User: The target is the sulfur carrier protein ThiS from Gammaproteobacteria.

Target sequence: MSAAEISVLCNGENKRLAAGRTLAEHLPQLTQACDFAVAINAVFVPKSAYAETRLVDGDRIELVIPMQGG

Starting nanobody: QVQLQESGGGLVQAGGSLRLSCAASERISSIEMMGWFRQGPGKEREFAAAIDGSGGSTYYADSVKGRFTISRDNDKNTVYLQMNSLKPDDTAVYYCAALVERGSSSSLGRRYEQYWGQGTQVTVSS

Backbone model:
């Protein structure tokens, strides 16, 4: 099962992630923050879409903690 | 469909300030997320700042935190990016972006589409 992982850049750092999972399932290993915004390849991902969004090899992920509220 | 019109770019010396504007053809509160990406010479387009259309939360890339402020004026359907303490590394084309939910169905799933403005050049000289 050598194809079970993907590589992504998260805030510029390389991460190895299990293939076939949603963004919602990956987020706990990518950040310890409770609240944040996400962009993948310069496309915003709203919280309502985390459970339906899948990552692919080579994705660039930007995770950002809110400054006000949230 | 959303149309975005950017303004406010220009040439400024390091330490200076600029204010970018992005007018949307729809109410900001009906847009899921709106904000700014930037693309410097020879670089990938990268996130700079965003504001939640319904919740009012604001978000900033680490490289701009404390220097840039995103805000909105719902009466004018306009989002602003106040850029202070500018550095040469902030030189980029700044693009307004808006994420809109296009709808969903059980056979097609959900769809989101991100719309872009034309871009406005910000050049920071040392």

Expert: All structures and binding outcomes here are computed predictions, not measurements.

User: With each chain numbered sequentially, what does L99F do? The binder's Leu99, in CDR3, rests against the target's Phe44 and Pro46.

Expert: Predicted affinity decreases, so the starting design remains the baseline. Phe99 meets the same two residues, which suggests that a larger, stiffer ring fits this space less comfortably than leucine.

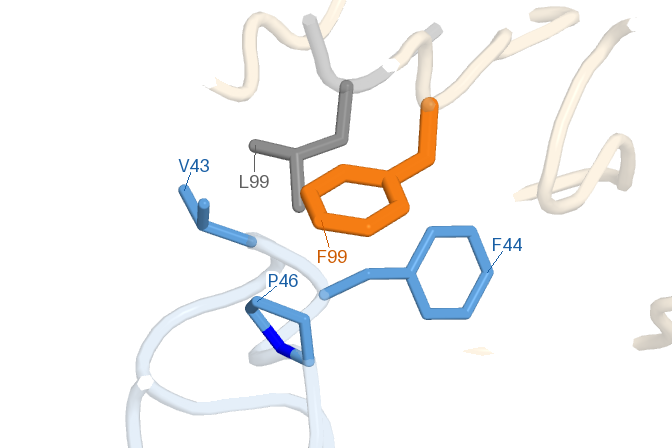
L99F beside the target's Val43, Phe44 and Pro46, with the old side chain gray, the new one orange and target residues blue. Here and below, any dashes link polar atoms that lie close in one sampled model; only those that persist from model to model count as bonds in the text.

User: What about G35W + L99H + Q114P? Gly35 grazes the target's Phe44, and Leu99 contacts Phe44 and Pro46. Gln114 lies against Val43 and hydrogen-bonds to the target backbone at Ala42 and Phe44.

Expert: This variant is predicted to bind far worse, and no reliable placement emerges. Tryptophan may crowd Phe44, histidine brings polarity to a nonpolar patch, and proline cannot supply glutamine's hydrogen bonds. Any of these could be responsible.

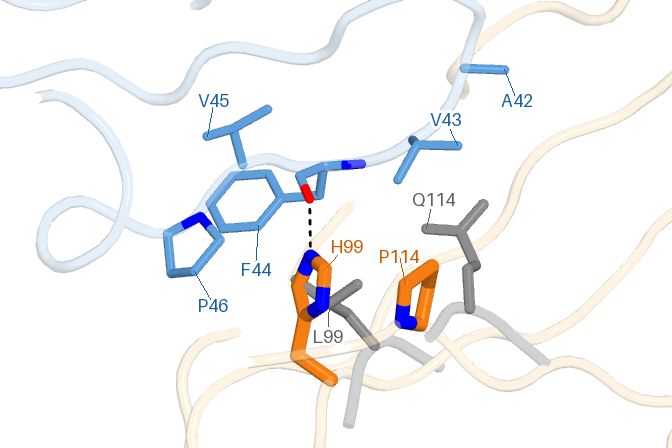
L99H and Q114P with the target's Ala42 through Pro46.

User: R110D reverses a charge in CDR3, where Arg110 only brushes the target's Glu52. Does that matter?

Expert: Predicted affinity is essentially unchanged, and the baseline stays. Asp110 has no lasting contact with the target, so the arginine's proximity to Glu52 probably contributes little.

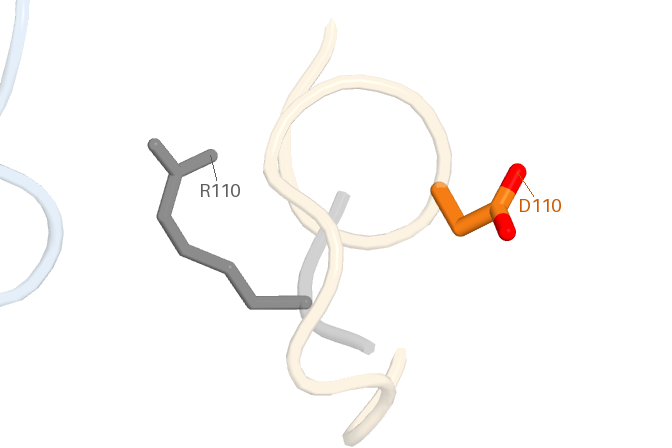
R110D, with the old binder laid onto the new pose and no target residue close enough to draw.

User: And S29D + M33I + G109S? Met33 in CDR1 touches the target's Phe44, while Ser29 and Gly109 have no regular partners.

Expert: The variant is expected to bind about as well as the baseline and is not kept. Ile33 preserves the Phe44 contact, and the other two positions stay clear of the target, so the interface seems little disturbed.

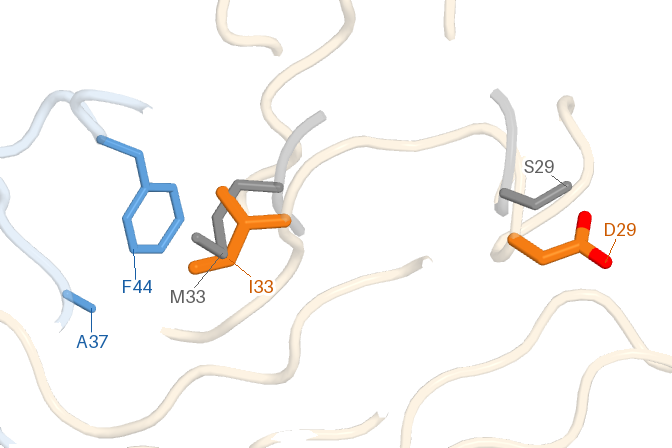
M33I and S29D, shown with the target's Ala37 and Phe44.

User: Tyr59 in CDR2 lies across the target's Phe36, Ala37, Val64 and Pro66. What happens with Y59V?

Expert: That swap is expected to hurt greatly, leaving the binding arrangement uncertain. Valine is hydrophobic, but probably too short to cover the broad surface that the tyrosine ring spans.

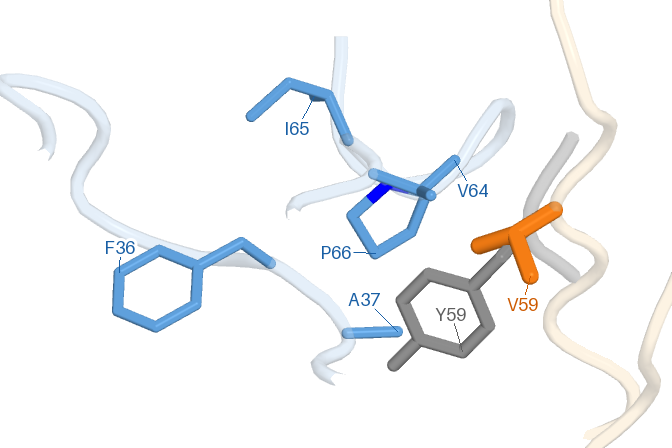
Y59V among the target's Phe36, Ala37, Val64, Ile65 and Pro66.

User: How does M33F + D52N + Y112F fare? Met33 contacts the target's Phe44, and the binder's Asp52 has no steady partner. Tyr112 sits against the target's Pro46 and Ala49 and hydrogen-bonds to Ser48.

Expert: It is predicted to bind more weakly, and the nanobody shifts on the target. Phe33 reaches Ala37 as well as Phe44, Asn52 stays unengaged, and Phe112 keeps only Pro46. Losing the hydroxyl that bonds to Ser48 is a plausible cost, though the swaps cannot be separated.

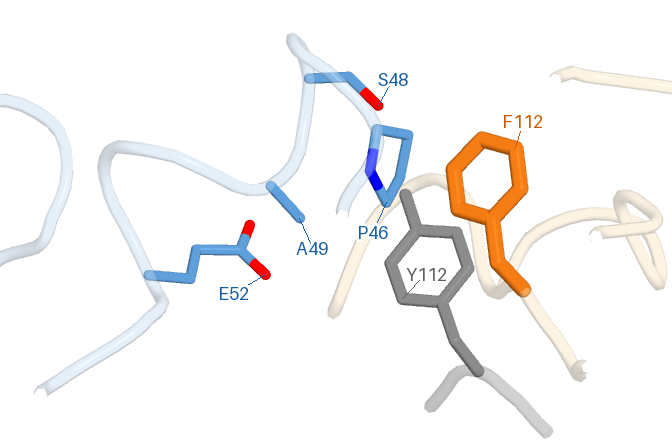
Y112F near the target's Pro46, Ser48, Ala49 and Glu52.

User: What does M33R do on its own, replacing the methionine that touches the target's Phe44?

Expert: Predicted affinity increases, and this variant becomes the baseline. Arg33 contacts both Phe44 and Ala37 on the target. Its long side chain can lie along a nonpolar surface while the charged tip stays wet, which may suit this spot. Reaching Ala37 may not be the whole reason, since Phe33 does so too.

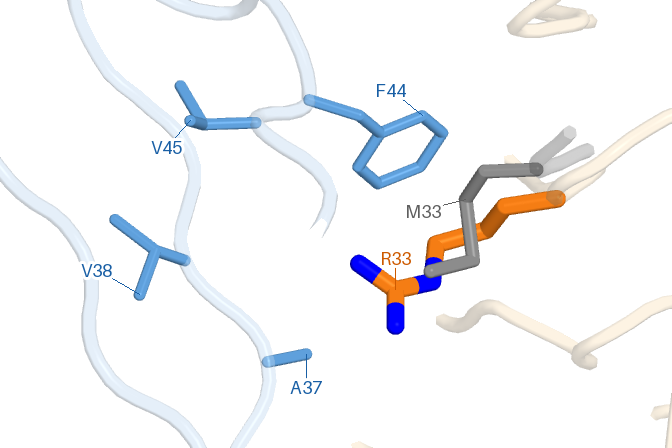
M33R with the target's Ala37, Val38, Phe44 and Val45.

User: With Arg33 in place, what about S29D + M34I + T58Y? Ser29 is away from the target, Met34 skims its Phe44, and Thr58 forms a backbone-to-backbone hydrogen bond with its Met67.

Expert: The combination is predicted to bind more tightly, so all three swaps join the baseline. Tyr58 keeps the backbone bond, while Asp29 and Ile34 make no steady target contact. Elsewhere, Tyr59 loses the target's Phe36, and the binder's Glu46 comes near the like-charged target Glu62. These contacts do not explain the gain, and no single swap can claim it.

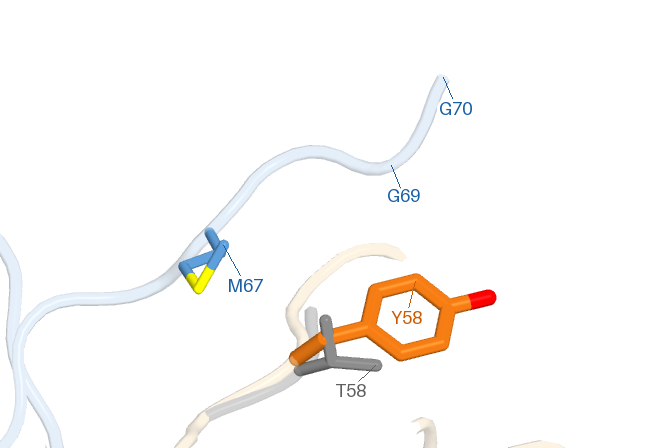
T58Y beside the target's Met67, Gly69 and Gly70.

User: Next is Y58L + Y59L + A97K. Tyr58 bonds to the target's Met67 backbone, Tyr59 covers Ala37, Val64 and Pro66, and Ala97 just reaches Phe44.

Expert: Predicted affinity decreases sharply. Both leucines keep the old contacts, Leu58 adds the target's Gly69, and Lys97 meets Phe44 and bonds to the Ala42 backbone. The binder's Gly56 also gains a backbone bond to Gly69. However, its Glu32 and Leu99 leave Pro46, and Gln114 loses its Ala42 bond while settling against Phe44. Lysine may be displacing its neighbors, and leucine may be a poor substitute for the ring at 59.

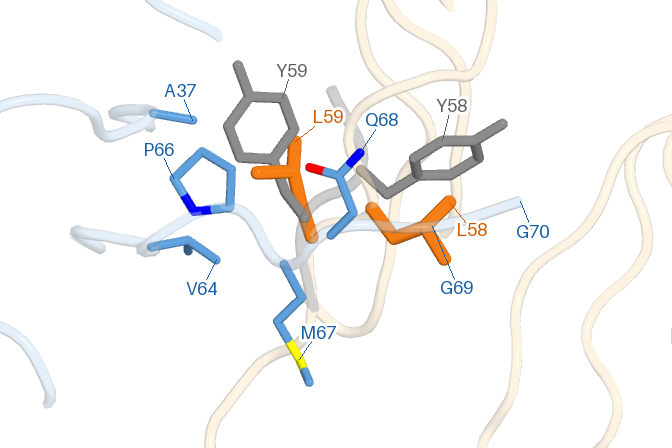
Y59L and Y58L with the target's Ala37, Val64 and Pro66 through Gly70.

User: And S57V + Y59W + A97I? Ser57 lightly touches the target's Pro66, Tyr59 contacts Ala37, Val64 and Pro66, and Ala97 grazes Phe44.

Expert: This one is predicted to bind much worse than the baseline. Val57 brushes Pro66 and Gln68, Trp59 retains the tyrosine's partners, and Ile97 and Gln114 both press against Phe44. Meanwhile the binder's Ala50 loses Phe44 and its Glu32 loses Pro46. Extra bulk at 59 or 97 may keep the surfaces from seating properly.

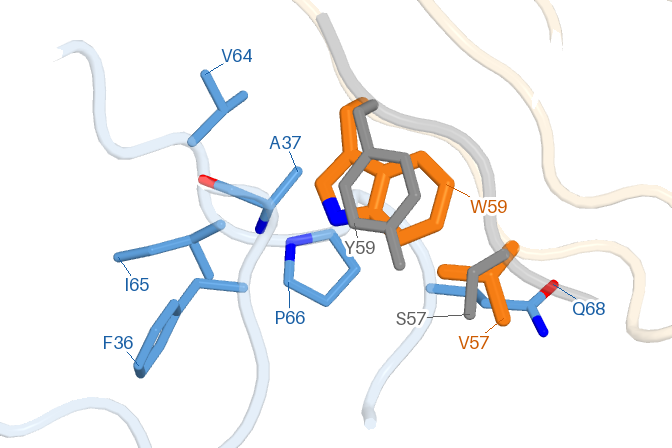
Y59W and S57V near the target's Phe36, Ala37, Val64, Pro66 and Gln68.

User: What comes of R33L + Y58W + Y112S? In the current baseline, Arg33 touches the target's Phe44, Tyr58 bonds to the Met67 backbone, and Tyr112 contacts Pro46 and bonds to Ser48.

Expert: Together they are expected to hurt badly. Leu33 and Trp58 keep those contacts, but Ser112 holds only Pro46. The binder's Glu101 picks up a bond to Ser48, its Glu44 forms a salt bridge with the target's Arg60, and Tyr59 regains Phe36, evidently without compensating. Giving up Arg33 or Tyr112 is a likely cost, though neither is isolated here.

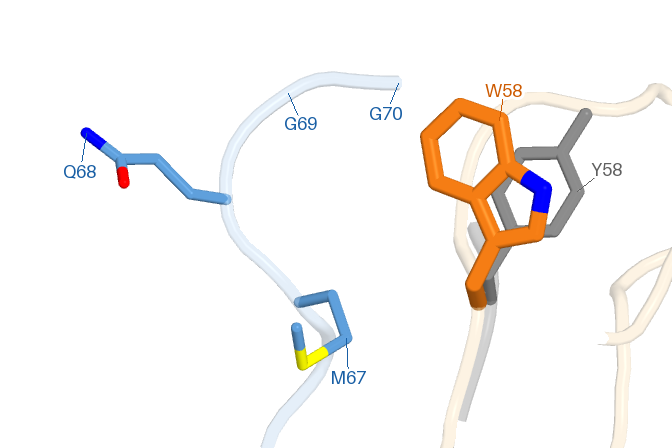
Y58W alongside the target's Met67, Gln68, Gly69 and Gly70.

User: What does G109S do alone? Gly109 has no regular contact with the target.

Expert: Predicted affinity stays about level, and the baseline is unchanged. Ser109 also stays off the target. The salt bridge from the binder's Glu44 to the target's Arg60 appears again, as does Tyr59's contact with Phe36, which suggests that neither counts for much.

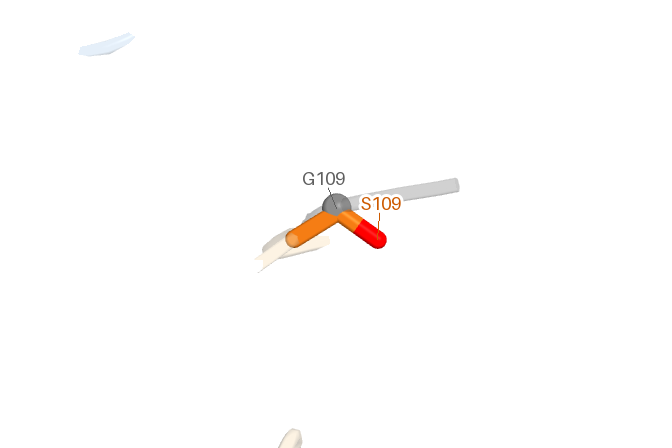
G109S, with no target residue near enough to be drawn.

User: Gly55 in CDR2 also lacks a steady target partner. How about G55S?

Expert: The variant is predicted to bind far more weakly. Ser55 makes no lasting contact either, so the interface offers no explanation. Glycine can adopt backbone angles that other residues find costly, and the loop may need that freedom.

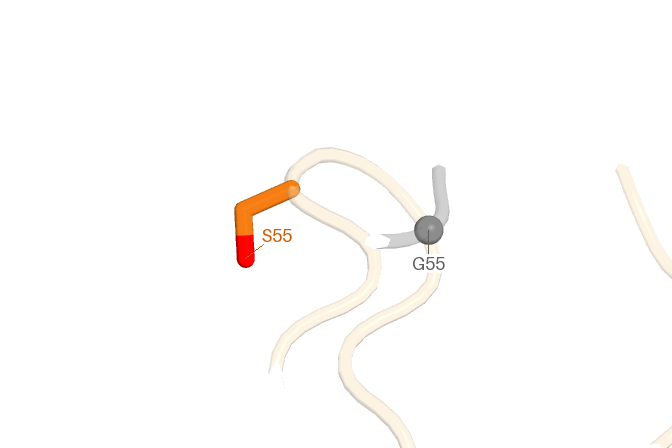
G55S, with the old binder laid onto the new pose and no target residue within drawing range.

User: What about A97Y, where the binder's alanine only just meets the target's Phe44?

Expert: Predicted affinity decreases by a large margin. Tyr97 lies against Phe44 and bonds to its backbone, but the binder's Leu99 loses Phe44, its Glu32 loses Pro46, and its Phe37 loses Ala39. The ring seems to wedge the surfaces apart, consistent with the variants carrying lysine or isoleucine here.

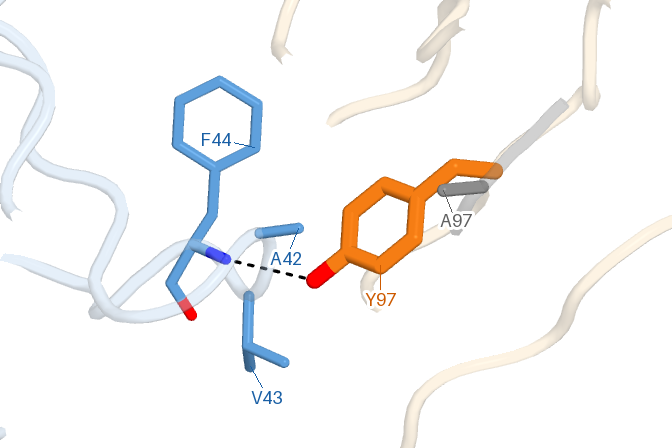
A97Y next to the target's Ala42, Val43 and Phe44.

User: Gln114 rests on the target's Val43 and bonds to the backbone of Ala42 and Phe44. What is the effect of Q114A?

Expert: It is expected to hurt severely, and no dependable complex is modelled. Alanine has neither the reach nor the amide needed for those bonds, so they probably anchor the nanobody. That fits the variant containing Q114P too.

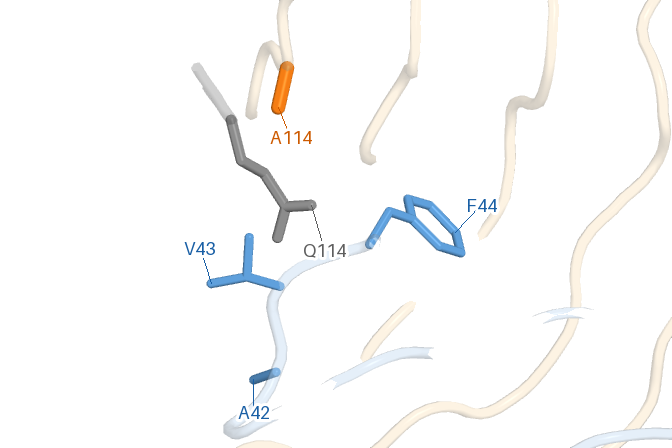
Q114A with the target's Ala42, Val43 and Phe44.

User: And A50Y + Y59E + L99H? Ala50 touches the target's Phe44, Tyr59 spans Ala37, Val64 and Pro66, and Leu99 contacts Phe44 and Pro46.

Expert: This variant is predicted to bind far worse, with no clear position on the target. Tyrosine may overfill the space beside Phe44, while glutamate and histidine put charged or polar groups against nonpolar surfaces. Their separate shares are unknown.

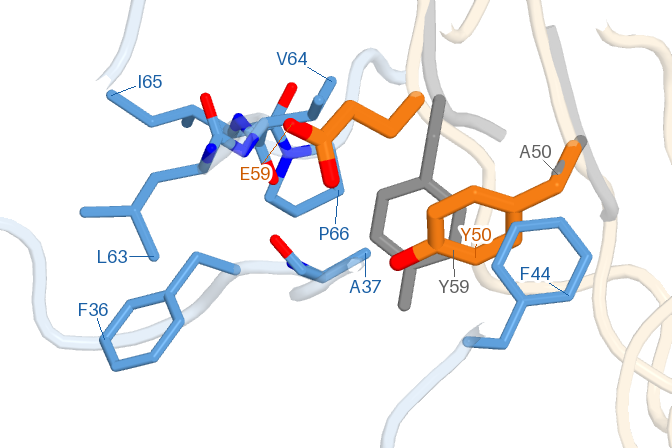
Y59E and A50Y, with the variant laid onto the earlier design's pose, near the target's Phe36, Ala37, Phe44, Val64 and Pro66.

User: Which design comes out best overall?

Expert: The one carrying S29D + M33R + M34I + T58Y. It is predicted to bind far better than the starting nanobody, with moderate confidence in the modelled interface.

Final sequence: QVQLQESGGGLVQAGGSLRLSCAASERIDSIERIGWFRQGPGKEREFAAAIDGSGGSYYYADSVKGRFTISRDNDKNTVYLQMNSLKPDDTAVYYCAALVERGSSSSLGRRYEQYWGQGTQVTVSS

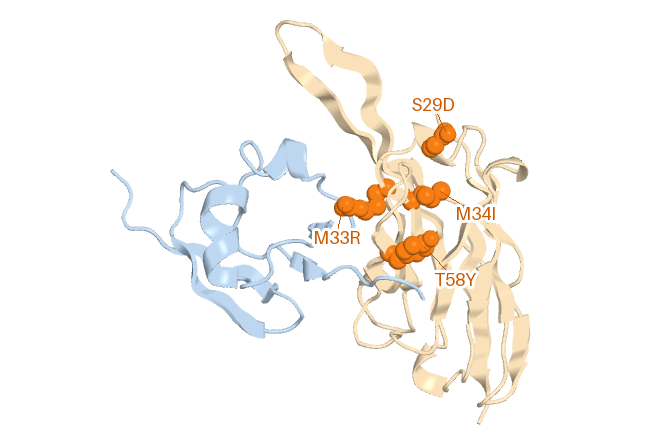
The whole final complex, with the target pale blue, the binder pale orange and side chains that differ from the start as orange spheres.

User: What does this target want from a binder?

Expert: The predictions favor a close, uncrowded fit around the target's Phe44, made by the binder's Phe37, Phe47, Ala50, Leu99 and Arg33. Arginine is preferred to methionine at 33, and leucine to phenylalanine at 99. Position 97 does best as a small alanine.

Beside that patch, they favor glutamine at 114 to bond to the target backbone at Ala42 and Phe44, and tyrosine at 59 to cover Ala37, Val64 and Pro66. Tyrosine at 112, meeting Pro46 and Ser48, also looks useful, though it only changes alongside other swaps. The binder's residue 58 holds Met67 through its backbone, and tyrosine there is supported only together with Asp29 and Ile34.

The predictions argue against adding bulk or polarity where Phe44 is enclosed, replacing Tyr59 or Gln114, and altering Gly55, even though it lacks a target partner. Positions 109 and 110 tolerate the swaps tried. A new contact is no assurance of better predicted binding, especially when it displaces existing ones.